Redesigning an antibody against 5-hydroxyisourate hydrolase

The target is 5-hydroxyisourate hydrolase, an enzyme of uric acid breakdown, from a fruit fly of the immigrans group. The site is a patch of strands and loops mixing charged and nonpolar side chains. All structures and binding effects here are computed; none is measured.

Target sequence: MNTRKLSTHVLETSTGKAAPNIKVTVYRLDEIQEWKAIRPGQTNADGRCLLLDHGEFPNGIYKLTFHVGAYFAAKNQTTLYPAIDIIAECNENQNYHIPLLLSPYGYTTYRGT

Starting antibody, heavy and light variable domains: VH: QVQLVQSGAEVKKPGSSVKVSCKASGGSISSSRISWVRQAPGQGLEWMGWINAKFGVTNYAQKFQGRVIITADESSNTAYMELNSLKSEDTAVYYCAKRIRVYLNPNDPSSSKIEEIWGQGTMVTVSS VL: DIVLTQTPLSLPVSLGDQASISCRSSQSAVDIDGENLLHWYLQKPGQSPKLLIYKASNRASGVPDRFSGSGSGTDFTLKISRVEAEDLGVYFCSQDDFNPERTFGAGTKLELK

The predicted pose of the binder on its target:
Amino acid sequence: MNTRKLSTHVLETSTGKAAPNIKVTVYRLDEIQEWKAIRPGQTNADGRCLLLDHGEFPNGIYKLTFHVGAYFAAKNQTTLYPAIDIIAECNENQNYHIPLLLSPYGYTTYRGT
Amino acid sequence: QVQLVQSGAEVKKPGSSVKVSCKASGGSISSSRISWVRQAPGQGLEWMGWINAKFGVTNYAQKFQGRVIITADESSNTAYMELNSLKSEDTAVYYCAKRIRVYLNPNDPSSSKIEEIWGQGTMVTVSS
Amino acid sequence: DIVLTQTPLSLPVSLGDQASISCRSSQSAVDIDGENLLHWYLQKPGQSPKLLIYKASNRASGVPDRFSGSGSGTDFTLKISRVEAEDLGVYFCSQDDFNPERTFGAGTKLELK
């Protein structure tokens, strides 16, 4: 089986800390452009989440949905974002790490190494 | 009611290029992938690649990598396949195809089936 | 690349016969969600191919119930319970593997004796 991985890391830049307990849902786009939910996930105490490994991580277009609204609501904070979607094409035979740098009214994402 | 209409037959010289069009009606070119498949005379079907016009993503069969360019223009609702450096072996009918979900009962999501719409085909003849 | 091997390549029949066409995949056709991405097409002379069966066993819209598909993994079968004149033509199996991409079998010509 292929061992390449899909992972993320959420840092809350407004506090300088990792963002734990964020629900992350992974979807894969099918041949008729419908999103199929593949795996639920949640960031750990270090703000990290391994989303796909060990089984298959087939090529395709993926959507990572970060449920950040519930995260900020639990902290009694207002945010612009009920959720953040990151859509990525994962067709290379290598690991994909897609971090989220998060504030209540802004975010940045990129491909990490 | 989705239909795909392709451009007309073409005769080309070796070394030239061809660009075949595939215009959608009754649905958006971007609602699902457009695949390109060819068939040489008397031969089987050969997948060339697809485009996801919504996301601007293409995927090409390895055999055609570097020679084929698949594009889409949402404003004209048209996909294109360009094949470069033509050889006599490229003589074939070229098809575009699109899969869609069709609902037999609009009030019952479980009544859906998959349908695949094919263009009428475009004969490309490569000869000197 | 996944190679699809169809047998037989030519199948002479009388109208009213049962017909059976086999497709063997060089690798499993099962995707990450457990679906068999193996499909069947009919092409009549001078016409575009037409989808008959998708995901091994589901009839496409407008396809009569005398057509049925079965199998999983690497071995797949298309059956016609009672051949009619409109069923004559070339049958192709196809798979939608994500790496490699789509491939087709060589075809089975269903023709009158």

Numbering runs sequentially along each chain, not by an antibody scheme. Antibody residues are marked heavy or light. The starting sequence is the current lead until a design improves on it.

1. Heavy R101 lies against target I32 and forms a salt bridge with target E34, while light F98 rests on target R28 and P58. Is heavy R101M with light F98S an improvement or a regression in binding? Prediction: a large regression. The model cannot place the antibody reliably. Losing both a charge pair and an aromatic surface probably removes too much support.

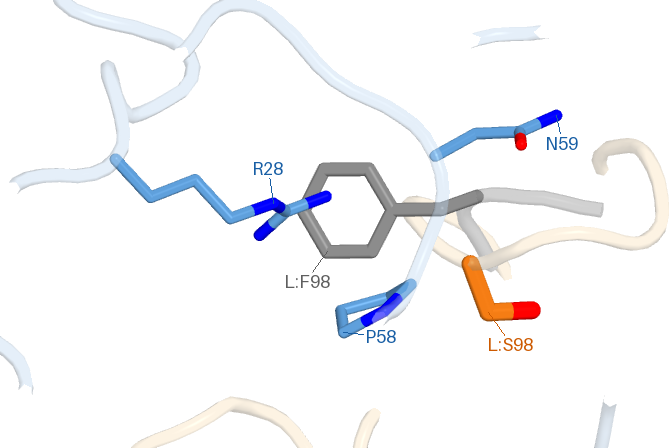
Light F98S near target R28, P58 and N59, with the old side chain gray, the new one orange and target residues blue. In every panel, a dashed line is a polar contact in that particular model; some don't hold up in repeat predictions, and the text doesn't count them.

2. Heavy N52 hydrogen-bonds to target Q33, heavy F55 covers target L29 and I87, and heavy R101 pairs with target E34. Would heavy N52L, F55L and R101M bind better or worse than the current lead? Prediction: far worse. Again no trustworthy arrangement emerges. R101M is common to both designs so far, which makes it a suspect without isolating it.

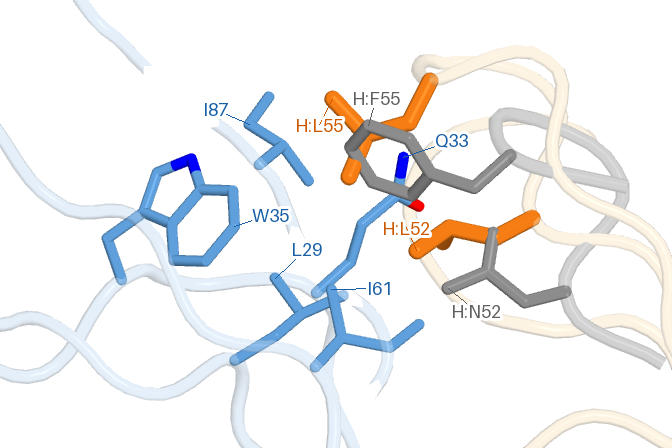
Heavy F55L and N52L near target L29, Q33, I61 and I87.

3. Heavy R33 touches target E31, heavy Y103 has no lasting contact, and light N99 meets target N59. What do heavy R33A, heavy Y103P and light N99L do to binding? Prediction: they enhance it. The antibody shifts, and heavy A33 forms a backbone-to-backbone hydrogen bond with target E31. Light L99 settles on target E56 and P58, heavy T58 hydrogen-bonds to target N59, and heavy P103 stays off the target. Alanine may let the backbones approach while leucine suits the proline ring, though credit cannot be divided. This becomes the current lead.

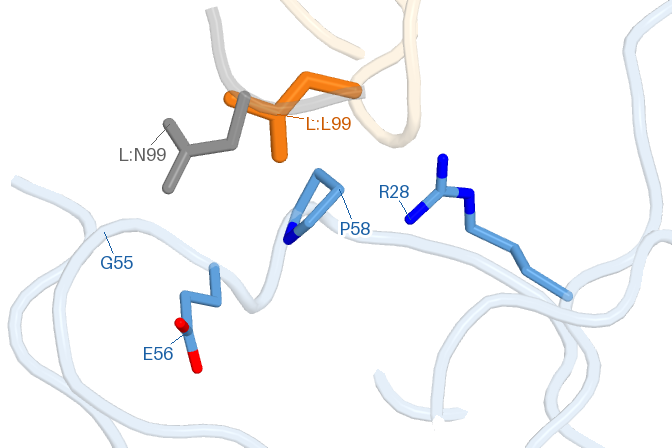
Light N99L near target G55, E56 and P58.

4. Heavy A33 and T58 hydrogen-bond through their backbones to target E31 and N59, respectively, and light L99 lies on target E56 and P58. Is heavy A33E, heavy T58R and light L99Q a step forward or back? Prediction: a large step back. No dependable complex is found. Plausibly, glutamate is repelled by target E31 and glutamine covers the proline less well.

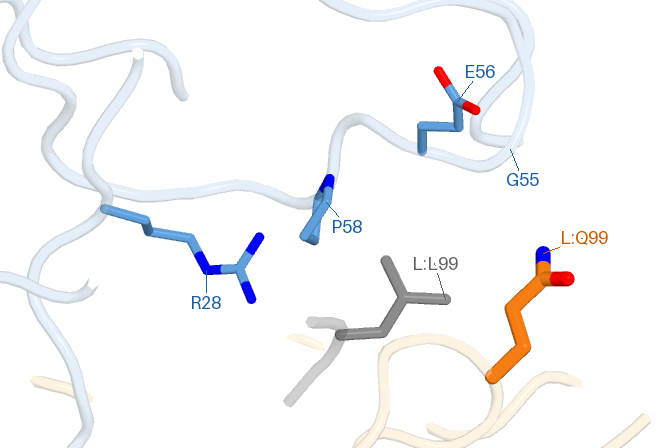
Light L99Q near target G55, E56 and P58.

5. Light I32 rests on target A37, R39 and P40, while light L37 only grazes target K36. Would light I32L and L37E bind better or worse? Prediction: neither; about the same. Light L32 also reaches target I38, and light E37 forms a salt bridge with target K36, but heavy T58 loses its hydrogen bond. Gains and losses may cancel. Neither change is kept.

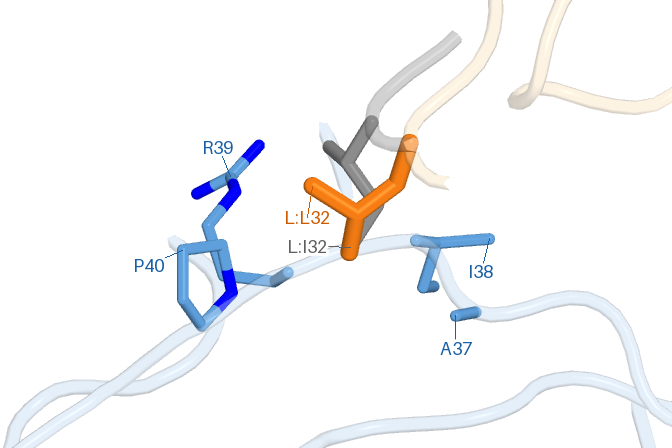
Light I32L near target A37, I38, R39 and P40.

6. Heavy V57 lies along target N59, G60 and I61, heavy N59 hydrogen-bonds to the backbone of target N59, and light P100 touches target P58. How do heavy V57T, heavy N59R and light P100R affect binding? Prediction: they greatly reduce it. The antibody moves, and heavy R59 pairs with target E89, but heavy T57 and light R100 find no steady partner. Backbone hydrogen bonds from heavy S31 and T58 also go. The new salt bridge apparently cannot replace the close fit.

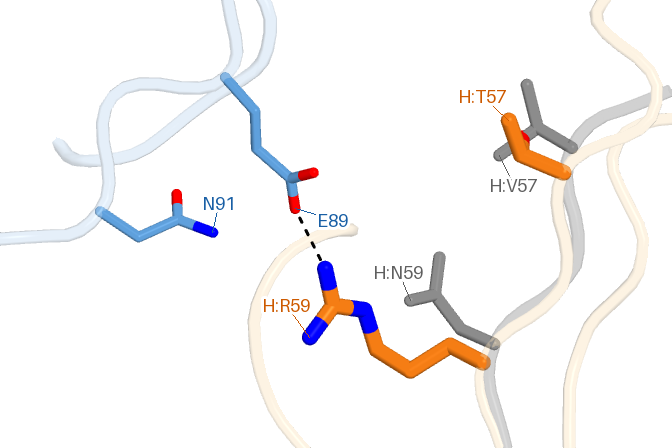
Heavy V57T and N59R near target E89 and N91.

7. Heavy T58 hydrogen-bonds to target N59, and heavy R99 and R101 form salt bridges with target E31 and E34, respectively. Is heavy T58P, R99I and R101N an improvement or a regression? Prediction: a large regression. The antibody's position becomes uncertain. These acidic target residues likely need their positive partners, and proline also lacks a backbone hydrogen to donate.

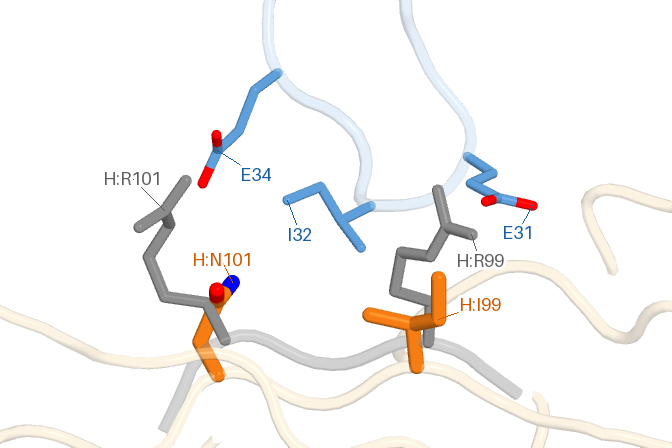
Heavy R99I and R101N near target E31, I32 and E34.

8. Light I32 covers target A37, R39 and P40, and light P100 meets target P58. Would light I32G and P100Y bind better or worse than the current lead? Prediction: far worse. Light Y100 hydrogen-bonds to the backbone of target L29 and D30, but light G32 gives up the old patch and heavy S31 loses its hydrogen bond to target Q33. Glycine has no side chain to bury, and the bulky tyrosine may displace neighbors.

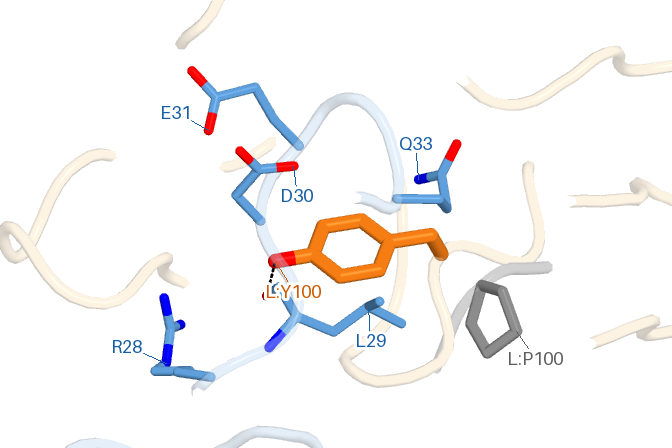
Light P100Y near target L29, D30, E31 and Q33.

9. Heavy S35 brushes target E31, and light P100 sits against target P58. What is the binding consequence of heavy S35Y and light P100E? Prediction: greatly reduced binding. Heavy Y35 adds little contact. Light E100 pairs with target R28, but light F98 loses its backbone hydrogen bond to that residue, and light D31 loses its salt bridge to target K36. The proline may help hold its loop in shape.

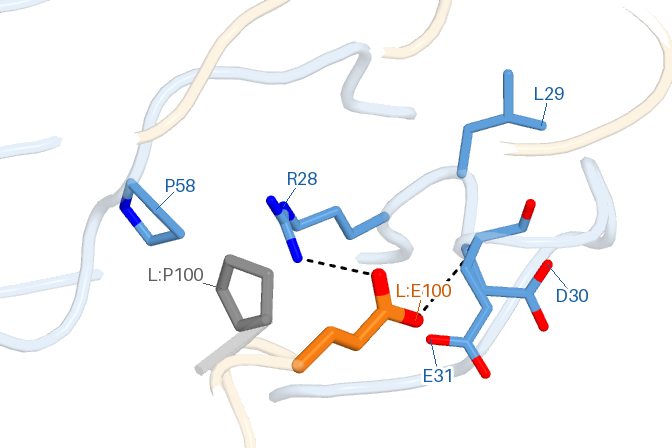
Light P100E near target R28, E31 and P58.

10. Heavy A33 bonds to the backbone of target E31, light I32 rests on target A37, R39 and P40, and light D97 skims target R28 and K36. Is heavy A33E, light I32Y and light D97G a step forward or back? Prediction: a large step back. Heavy E33 keeps the backbone bond, while light Y32 and G97 add hydrogen bonds to target A37 and K36, respectively. However, heavy N52 and F55 lose their contacts with target Q33 and L29. The extra acid beside target E31 may contribute.

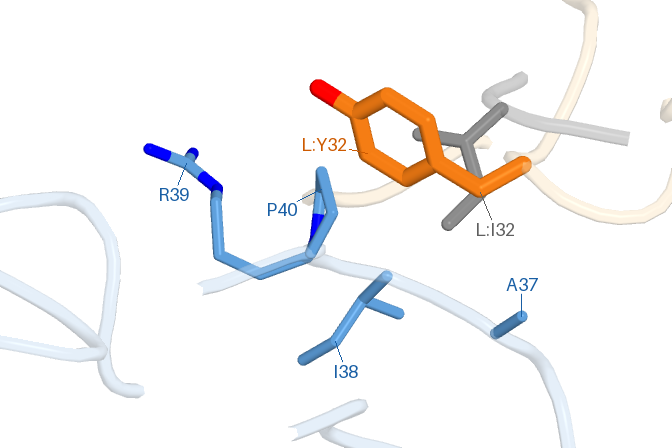
Light I32Y near target A37, I38, R39 and P40.

11. Heavy S35 brushes target E31, light D31 forms a salt bridge with target K36, and light L37 grazes that lysine. Would heavy S35Y, light D31G and light L37A bind better or worse? Prediction: far worse. Heavy Y35 now presses on target E31, but both light positions disengage. The antibody shifts, bringing light K55 near target K36. Trading attraction for repulsion there is a likely cost.

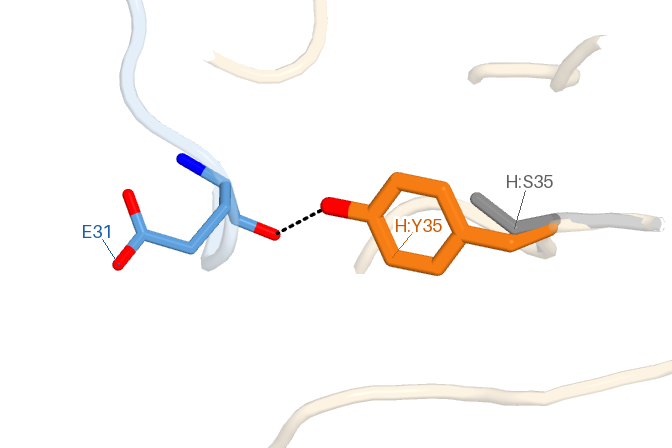
Heavy S35Y near target E31.

12. Heavy S32 lies against target I32, heavy I114 just reaches it, and light D97 skims target R28 and K36. How do heavy S32Y, heavy I114M and light D97S affect binding? Prediction: they reduce it. Heavy Y32 still meets target I32, while the other changed residues have no lasting contact. Heavy S35 gains a hydrogen bond to target E31, but heavy N52 loses its own to target Q33. The contacts single out no clear cause.

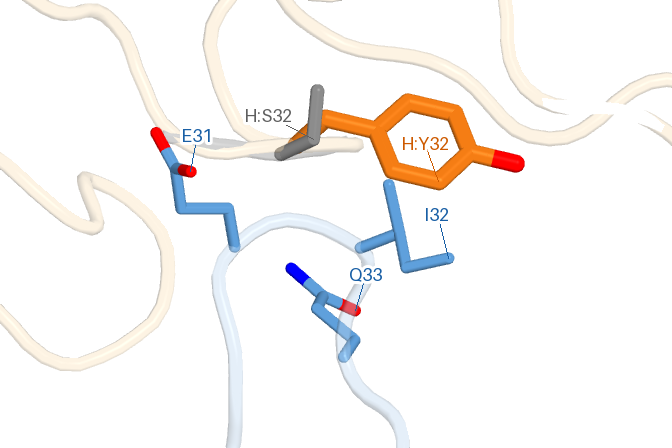
Heavy S32Y near target E31, I32 and Q33.

13. Heavy K54 grazes target Q33, heavy F55 covers target L29 and I61, and light F98 hydrogen-bonds through its backbone to target R28. Is heavy K54S, heavy F55L and light F98S an improvement or a regression? Prediction: a large regression. Heavy S54 hydrogen-bonds to target Q33, but heavy L55 misses target I61 and light S98 loses contact. The aromatic rings probably supply bulk that the replacements lack.

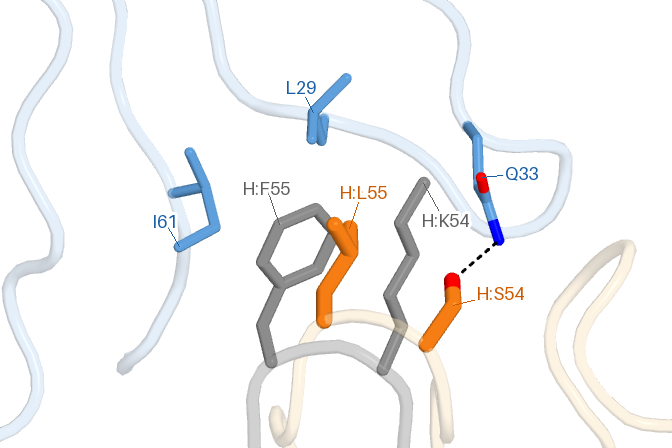
Heavy F55L and K54S near target L29, Q33 and I61.

14. Heavy N52 hydrogen-bonds to target Q33, and light L37 grazes target K36. Would heavy N52L and light L37E bind better or worse than the current lead? Prediction: better. Heavy L52 lies against target E31, light E37 forms a salt bridge with target K36, and heavy V57 reaches target N91. Unlike in design 5, that bridge comes with the heavy T58 hydrogen bond intact, which may help, though neither change is tested alone. This becomes the current lead.

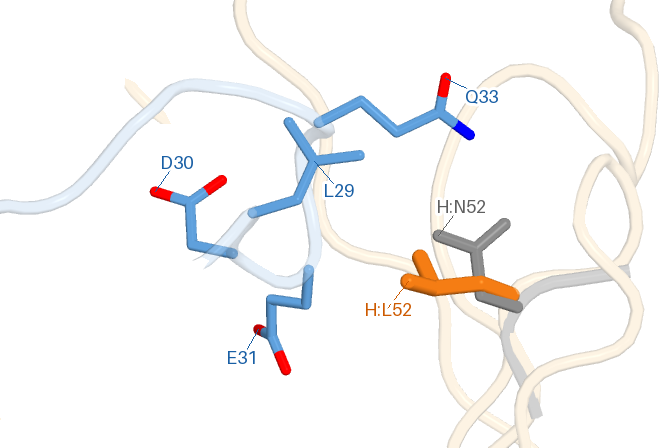
Heavy N52L near target L29, D30, E31 and Q33.

15. Heavy R101 touches target I32 and pairs with target E34, while light E37 pairs with target K36. What is the binding consequence of heavy R101Y and light E37Q? Prediction: greatly reduced binding. Heavy Y101 still touches target I32 and E34, and light Q37 only skims target K36. Both salt bridges are gone, suggesting that charge matters here beyond simple contact.

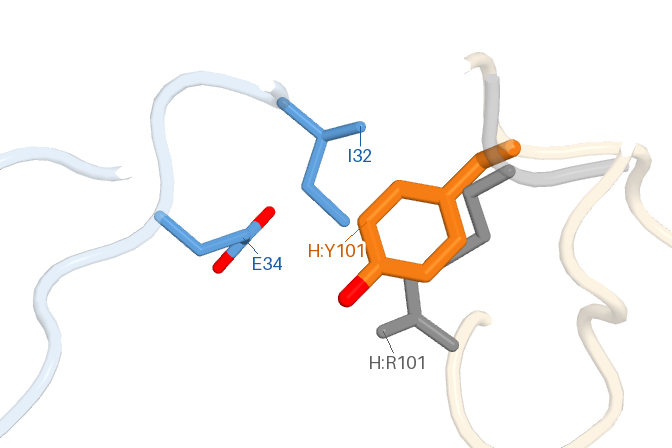
Heavy R101Y near target I32 and E34.

Design 14 is the best overall, predicted to bind far better than the start. It carries heavy R33A, N52L and Y103P with light L37E and N99L.

Final sequence: VH: QVQLVQSGAEVKKPGSSVKVSCKASGGSISSSAISWVRQAPGQGLEWMGWILAKFGVTNYAQKFQGRVIITADESSNTAYMELNSLKSEDTAVYYCAKRIRVPLNPNDPSSSKIEEIWGQGTMVTVSS VL: DIVLTQTPLSLPVSLGDQASISCRSSQSAVDIDGENELHWYLQKPGQSPKLLIYKASNRASGVPDRFSGSGSGTDFTLKISRVEAEDLGVYFCSQDDFLPERTFGAGTKLELK

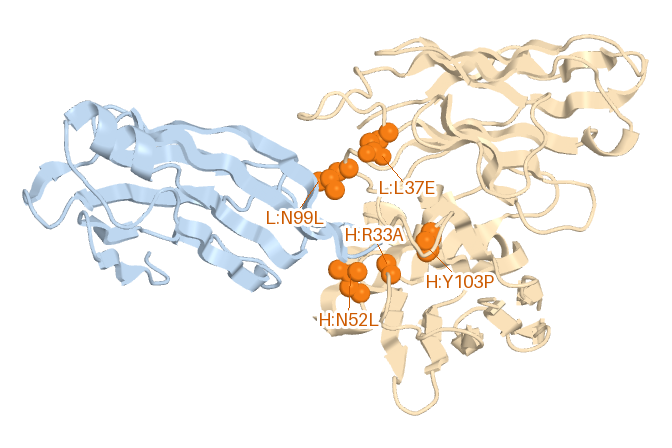
The final complex, with the target pale blue, the antibody pale orange and side chains that differ from the start as orange spheres.

The predictions favor matching this site's charges: arginines at heavy 99 and 101 for target E31 and E34, and acids at light 31 and 37 for target K36. In the final model, light R102 also pairs with target E31, and light E101 with target R28.

Around those pairs, they favor a small heavy A33 against the backbone of target E31, with heavy L52 alongside. Nonpolar side chains cover the rest: heavy F55 and V57 near target I61, light I32 along target A37 to P40, and light L99 on target P58. Heavy T58 and N59 hold target N59 with hydrogen bonds.

The predictions disfavor removing the charged partners, putting glutamate at heavy 33 or tyrosine at heavy 35, shrinking heavy F55 or light F98, and replacing light P100. Because every design combines changes, these preferences remain inferences, and a new salt bridge or hydrogen bond often fails to help when existing contacts are lost.